# Substitutions in a minibinder against a Streptomyces anti-sigma factor antagonist

The starting design was a 94-residue minibinder modelled against an anti-sigma factor antagonist from Streptomyces.

Target sequence: MGSDPKADPTTMHPAQNTDTATPSGPRTVLTLTGALDMDTCPRVTVTTDTLTLDGNTLVLDLSAVTFMDSSGLNMLLTLRNRAEAEQGTLELRGLPGQVLRLLDITGTRDLFILAP

Starting binder sequence: PSAFDEIMELFEKALKNGGLIVERSQLSPKQREIIREIKKHLGVKAEVDDEYVELNYDPEYGFEFKFKIKGKPDETITRSFSEEQLEKILKELD

Computed backbone of the complex, before any changes:
């Protein structure tokens, strides 16, 4: 009647490796189409809230974005800050000319990593 | 044929066409099982629309699966896997 034999998983809980972060896995690309404005950004944010950014690279592909305003820019800045806070990376890809001009005018271009 | 071999038939077509969009009805039962397993590894908690899947291959990042986010026609998610990652995921189906 062994109440002593704790071949019990409890002694093995901390035996998980000491590596607290999994090396970056495959890239995740979220492709957006249409406008990024006050009407559309909340829906995009719902999606990005479901993404796991810890240790991962998220690429936002903007090549099919037709228009972006200050609401869109705020969304990108917020996502960038979140990625940094969660030890992930945000990259932007396929920036249309209108988007590039907005980043230049607002002085925010250097805040983003641009993917090829 | 393994699950990996089954999905490779689709990727061979994708390579020839610069991509392949496949309706769920066009997939074999085994291929649908494979897509279902892949969906578990997208790194996103939102449901994706499984009526269509787009397959591509990227020389740097590997085998790409692209899905629309369910209920959001303006958003798609692409997840890529190396050959090793894809084999590991699909081995469970064999």
């Amino acid at each position: 009647m062994g109440s002593d034999p704790k071949a019990d998983p409890t002694t093995m809980h901390p035996a998980q490796n000491t590596d607290t972060a999994t090396p970056s896995g495959p890239r995740t690309v979220l492709t957006l189409t249409g406008a990024l404005d006050m009407d559309t950004c909340p829906r995009v944010t719902v999606t990005t809230d479901t993404l796991t950014l810890d240790g991962n690279t998220l690429v936002l592909d903007l090549s099919a974005v037709t228009f972006m305003d200050s609401s869109g820019l705020n969304m990108l800045l917020t996502l960038r800050n979140r990625a940094e806070a969660e030890q992930g990376t945000l990259e932007l890809r396929g920036l249309p000319g209108q988007v590039l001009r907005l980043l230049d005018i607002t002085g925010t271009r250097d805040l983003f990593i641009l993917a090829p | 044929p393994s699950a990996f071999d089954e999905i490779m038939e689709l990727f061979e077509k994708a390579l020839k066409n610069g991509g392949l969009i496949v309706e769920r009805s066009q997939l074999s039962p085994k291929q649908r099982e494979i897509i279902r397993e892949i969906k578990k590894h997208l790194g996103v908690k939102a449901e994706v629309d499984d009526e269509y899947v787009e397959l591509n291959y990227d020389p740097e990042y590997g085998f790409e699966f692209k899905f629309k986010i369910k209920g959001k026609p303006d958003e798609t998610i692409t997840r890529s896997f190396s050959e090793e990652q894809l084999e590991k995921i699909l081995k469970e189906l064999d």

The binder's fourth strand lay alongside a target strand, with backbone hydrogen bonds joining binder Asp74, Thr76 and Thr78 to target Thr33, Thr31 and Val29. Binder Lys72, Glu75 and the loop around Val44 met the target helix bearing Arg43, Thr47 and Thr50, while binder Tyr61 touched target Arg27. All structures and outcomes here were computed, not measured.

## Candidate 1: Tyr61 to Pro

With Tyr61 changed to Pro in the binder's third strand, predicted affinity went down. Tyrosine had packed against target Arg27 and hydrogen-bonded to it. Proline may have disturbed the strand, but this candidate could not be placed reliably, so its contacts were uncertain.

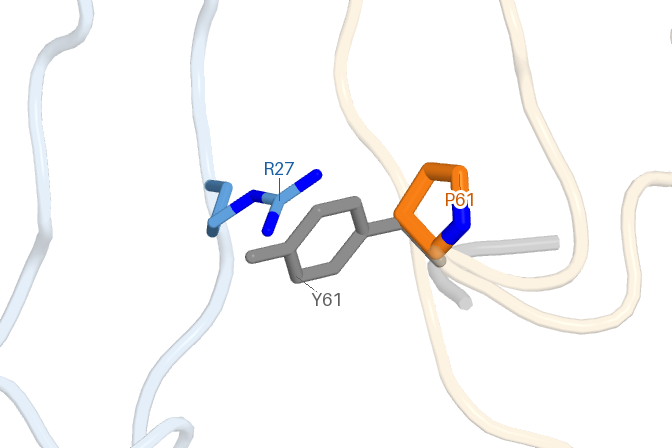
Tyr61 to Pro near target Arg27, with the old side chain gray, the new one orange and target residues blue. Throughout, dashed lines are the polar contacts of just the one model drawn; the discussion ignores those that don't recur across predictions.

## Candidate 2: Ser80 to Ile

Changing Ser80 to Ile in the fourth strand strengthened the modelled interaction over the starting design. Serine had only grazed target Pro26 and Arg27. Isoleucine packed against that arginine and formed a backbone hydrogen bond with it, suggesting that this strand-favoring residue extended the pairing. Although binder Ala46 lost its packing against target Thr50, the substitution was kept.

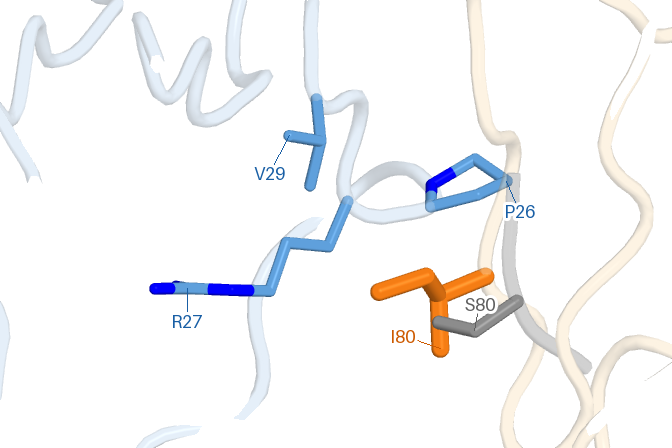
Ser80 to Ile beside target Pro26, Arg27 and Val29.

## Candidate 3: Val44 to His

This candidate changed Val44 to His in a binder loop; predicted affinity decreased relative to the best design so far. Histidine retained valine's contact with target Leu51 and added packing and a hydrogen bond with target Thr50. These added contacts did not explain the decline.

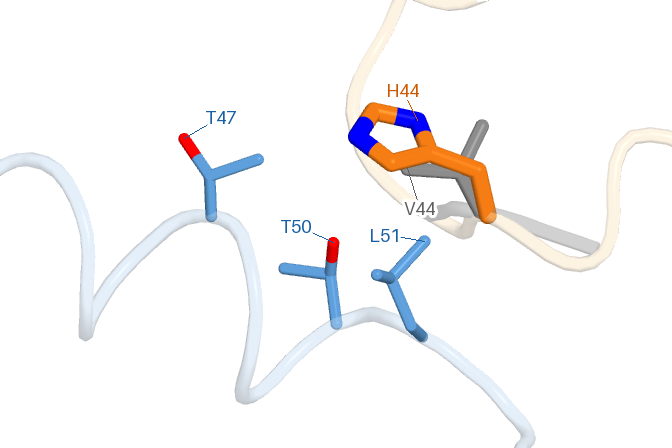
Binder Val44 to His with target Thr47, Thr50 and Leu51.

## Candidate 4: Arg79 to Leu

For predicted binding, Arg79 to Leu in the fourth strand was beneficial, and it was carried forward. Arginine had rested against target Pro26 and hydrogen-bonded to target Thr28, whereas leucine packed against that threonine. Binder Lys45 lost its backbone bond to target Thr50, and binder Ile77 its contact with target Thr28. Removing a long, positive side chain near target Arg27 may have outweighed those losses.

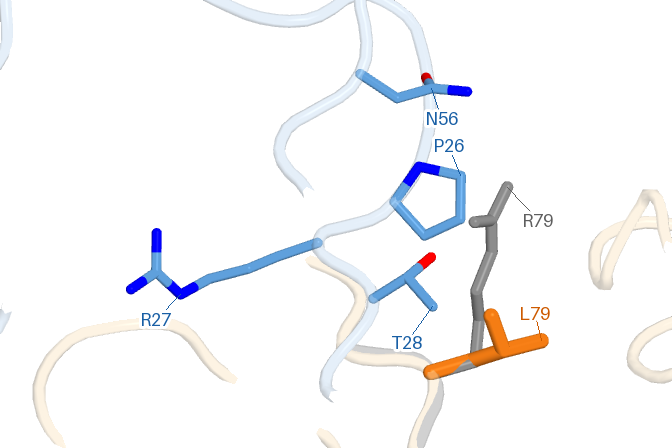
Arg79 to Leu with target Pro26, Arg27, Thr28 and Asn56.

## Candidate 5: Thr78 to Ile

Predicted affinity fell with Thr78 to Ile in the fourth strand. Isoleucine kept the backbone bond to target Val29 and added packing there, while binder Thr76 gained a hydrogen bond to target Thr31. However, binder Asp74 lost its backbone bond to target Thr33, and binder Glu75 its packing against target Val44 and bond to target Thr47. Those losses perhaps dominated.

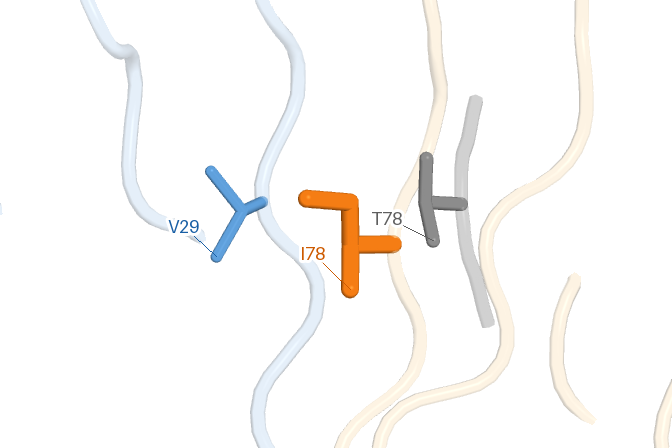
Thr78 to Ile beside target Val29.

## Candidate 6: Glu75 to Arg

With Glu75 changed to Arg in the fourth strand, the modelled interaction lost much of its strength. Glutamate had packed against target Leu32 and Val44, hydrogen-bonding to the latter's backbone and to target Thr47. Repulsion from target Arg43 was a plausible cause, but no dependable binding arrangement emerged to support it.

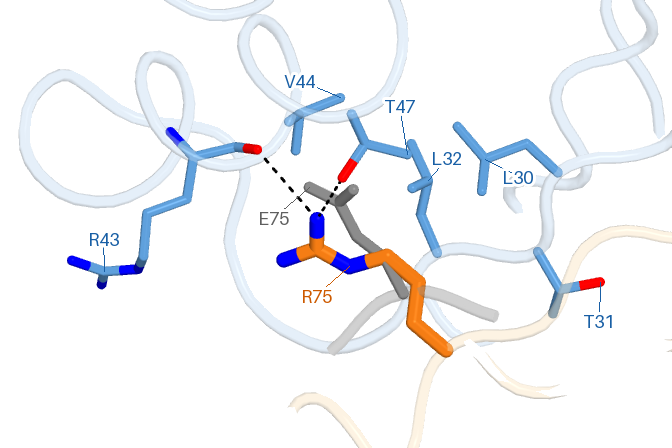
Glu75 to Arg among target Leu30, Leu32, Arg43, Val44 and Thr47.

## Candidate 7: Tyr61 to Arg

Here the third strand carried Tyr61 to Arg; computed affinity decreased. Tyrosine's packing against target Arg27 gave way to a positive charge close to target Arg93, a pairing likely to repel.

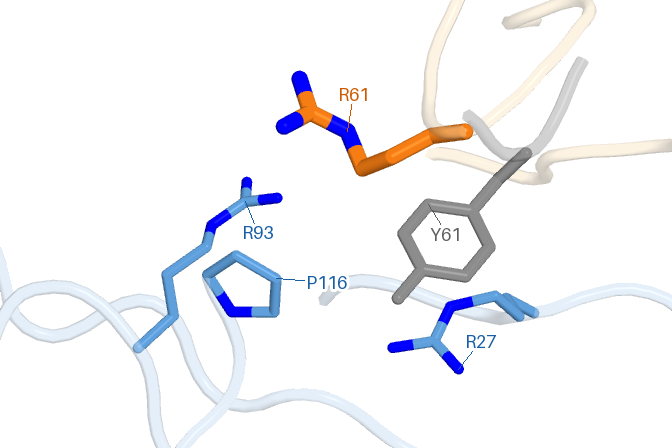
Tyr61 to Arg with target Arg27, Arg93 and Pro116.

## Candidate 8: Ala46 to Val

Ala46 to Val, in a binder loop, benefited predicted binding and was retained. Alanine had scarcely reached target Thr50, whereas the larger valine packed against it, probably filling a small gap beside the helix. Binder Ile77 also regained contact with target Thr28.

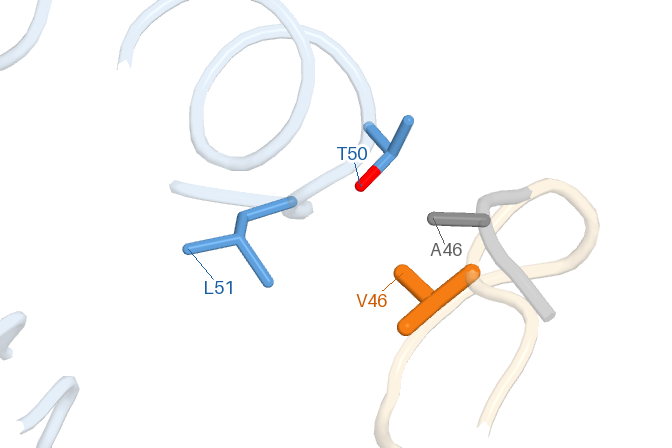
Ala46 to Val near target Thr50 and Leu51, with the old binder superimposed on the new pose.

## Candidate 9: Tyr61 to Lys

Predicted affinity dropped sharply with Tyr61 to Lys. The ring's contact with target Arg27 disappeared, and lysine brought a like charge near target Arg93. Binder Ile80 also stopped packing against target Arg27, although binder His41 gained contact with target Pro26.

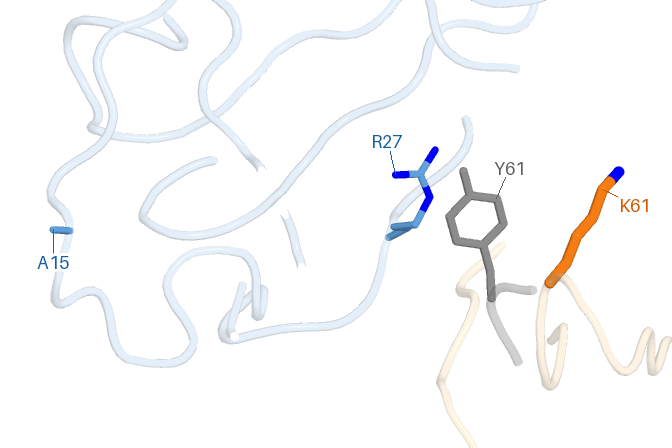
Tyr61 to Lys with target Ala15 and Arg27.

## Candidate 10: Tyr61 to Ile

Tyr61 to Ile left the modelled interaction far weaker than in the best design so far. Isoleucine found no lasting target contact, and target Arg27 lost its packing with binder positions 61 and 80. Hydrophobicity alone apparently could not replace the ring.

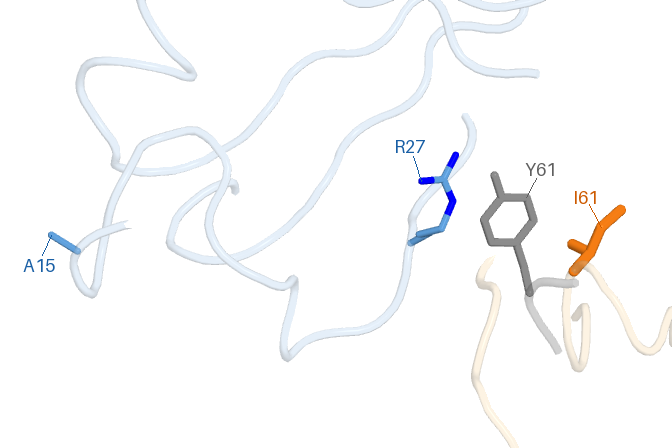
Tyr61 to Ile with target Ala15 and Arg27.

## Candidate 11: Tyr61 to Ser

This candidate carried Tyr61 to Ser; expected affinity decreased greatly. Serine made no consistent target contact, and binder Ile80 again lost its packing against target Arg27. A hydroxyl on so short a side chain presumably lacked tyrosine's reach.

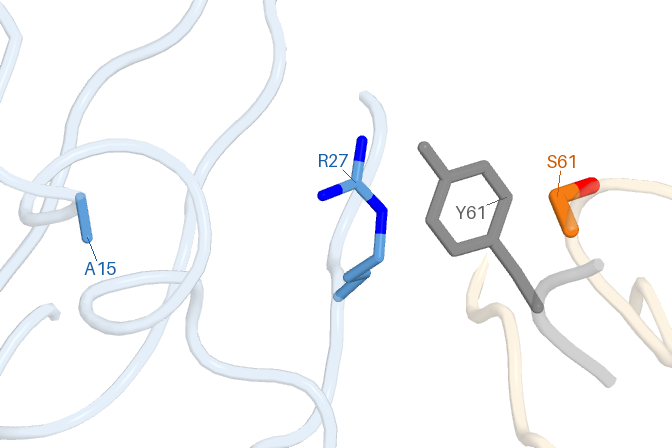
Tyr61 to Ser with target Ala15 and Arg27.

## Candidate 12: Leu15 to Glu

For predicted binding, Leu15 to Glu in the binder's first helix was detrimental. Neither residue touched the target consistently, so contacts offered no explanation. The charge might have unsettled the binder's own fold.

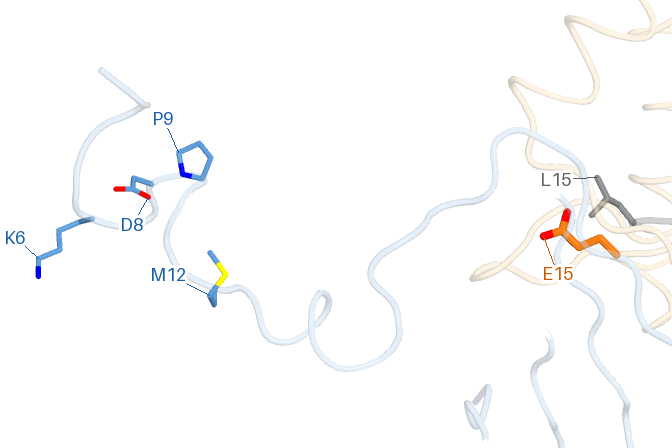
Leu15 to Glu with target Lys6, Asp8, Pro9 and Met12.

## Candidate 13: Tyr61 to Gly

Predicted affinity fell steeply with Tyr61 to Gly. Lacking a side chain, glycine offered nothing to replace the packing against target Arg27, and it may also have loosened the third strand.

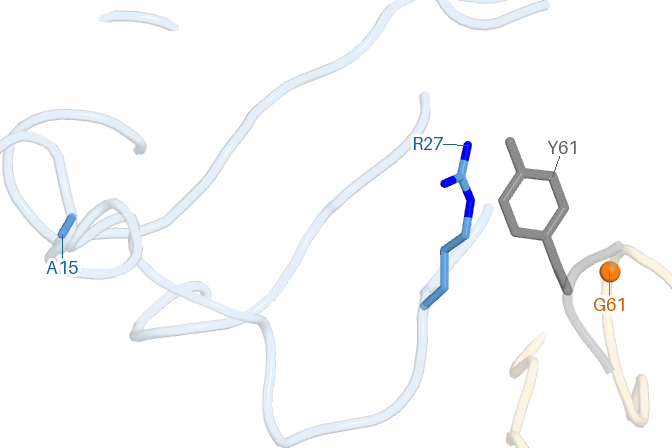
Tyr61 to Gly with target Ala15 and Arg27.

## Candidate 14: Glu60 to Val and Glu75 to Met

Together, Glu60 to Val in a loop and Glu75 to Met in the fourth strand strengthened the modelled interaction, and both were kept. Position 60 had no stable target contact before or after. Methionine gave up glutamate's hydrogen bond to target Thr47, kept the packing against target Leu32 and Val44, and extended it to target Leu30, Arg43 and Thr47.

Binder Lys72 exchanged its bond to the backbone of target Arg43 for packing, and binder His41 met target Pro26. A flexible, nonpolar side chain plausibly suited the largely hydrophobic patch between the target's strand and helix, but neither substitution was tried alone, so the credit could not be divided.

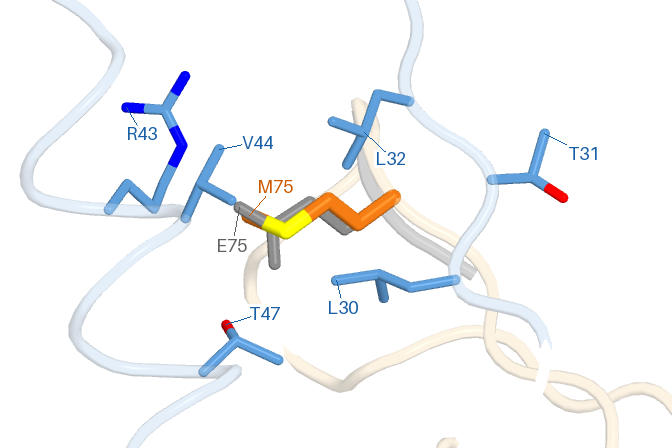
Glu75 to Met among target Leu30, Leu32, Arg43, Val44 and Thr47.

## Candidate 15: Ile77 to Trp

The fourth strand here carried Ile77 to Trp; computed affinity decreased. Isoleucine had touched target Thr28, while tryptophan also reached target Val29, Leu30, Thr47, Leu51 and Leu58. The wider contact did not explain the result, though the bulky ring may have crowded the interface.

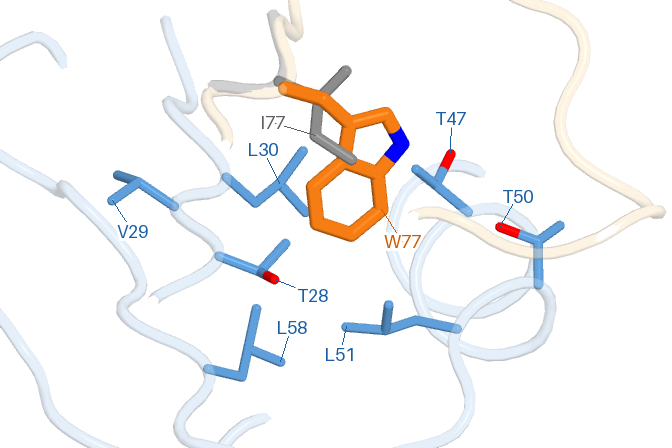
Ile77 to Trp among target Thr28, Val29, Leu30, Thr47, Leu51 and Leu58.

## Candidate 16: Leu79 to Asp

As far as predicted binding went, Leu79 to Asp in the fourth strand was about neutral, and leucine stayed. Aspartate preserved contact with target Pro26 and replaced packing against target Thr28 with a hydrogen bond. Binder Lys45 similarly traded packing for a hydrogen bond at target Thr50, binder Val44 reached target Thr47, and binder His41 left target Pro26. The tie suggested that the earlier gain at position 79 owed more to removing arginine than to adding hydrophobicity.

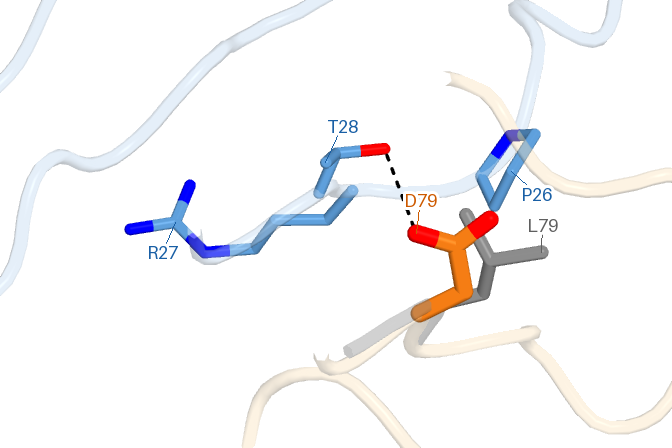
Leu79 to Asp beside target Pro26, Arg27 and Thr28.

## Candidate 17: Thr76 to Tyr

Predicted affinity went down with Thr76 to Tyr in the fourth strand. The backbone bond to target Thr31 persisted, and the ring added no contact. Binder Asp74 gained a backbone hydrogen bond to target Thr33, and binder Thr78 packed against target Val29, leaving the decline unexplained.

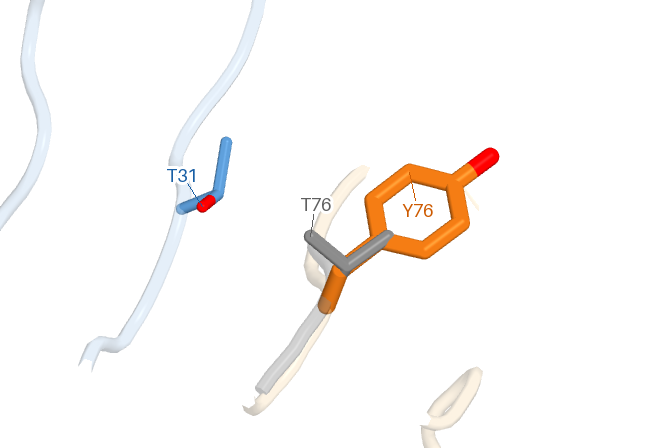
Thr76 to Tyr beside target Thr31.

## The best design

Candidate 14 was best overall, with far better predicted binding than the start and a confidently modelled interface. It combined Ala46 to Val, Glu60 to Val, Glu75 to Met, Arg79 to Leu and Ser80 to Ile.

Final binder sequence: PSAFDEIMELFEKALKNGGLIVERSQLSPKQREIIREIKKHLGVKVEVDDEYVELNYDPVYGFEFKFKIKGKPDMTITLIFSEEQLEKILKELD

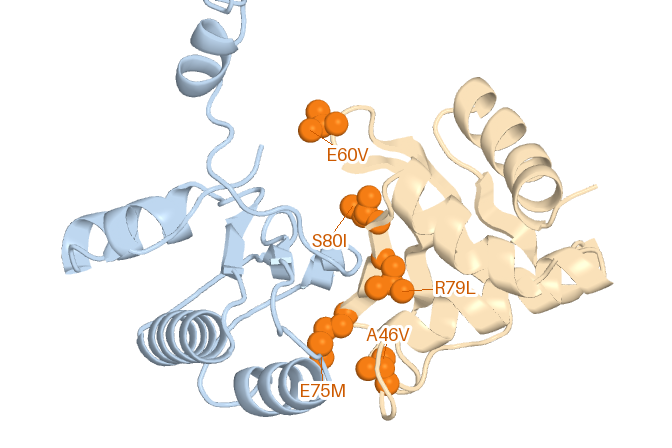
The final complex, with the target pale blue, the binder pale orange and side chains that differ from the start as orange spheres.

## What this target wants from a binder

The predictions favored a binder whose backbone paired with target Thr33, Thr31, Val29 and Arg27 through positions 74, 76, 78 and 80. Around target Arg27, they favored branched, nonpolar isoleucine at 80 and tyrosine at 61, which outperformed every replacement, although no other aromatic residue was tried. Against the target helix, they favored valine at 44 and 46 and methionine at 75, the last tested only alongside valine at 60. Position 79 accepted leucine or aspartate.

The predictions disfavored positive charge at binder positions 61, 75 and 79, probably because of nearby target arginines, and glutamate in place of binder Leu15. They also disfavored the larger side chains tried at 44, 76, 77 and 78, where added contacts did not bring stronger predicted binding.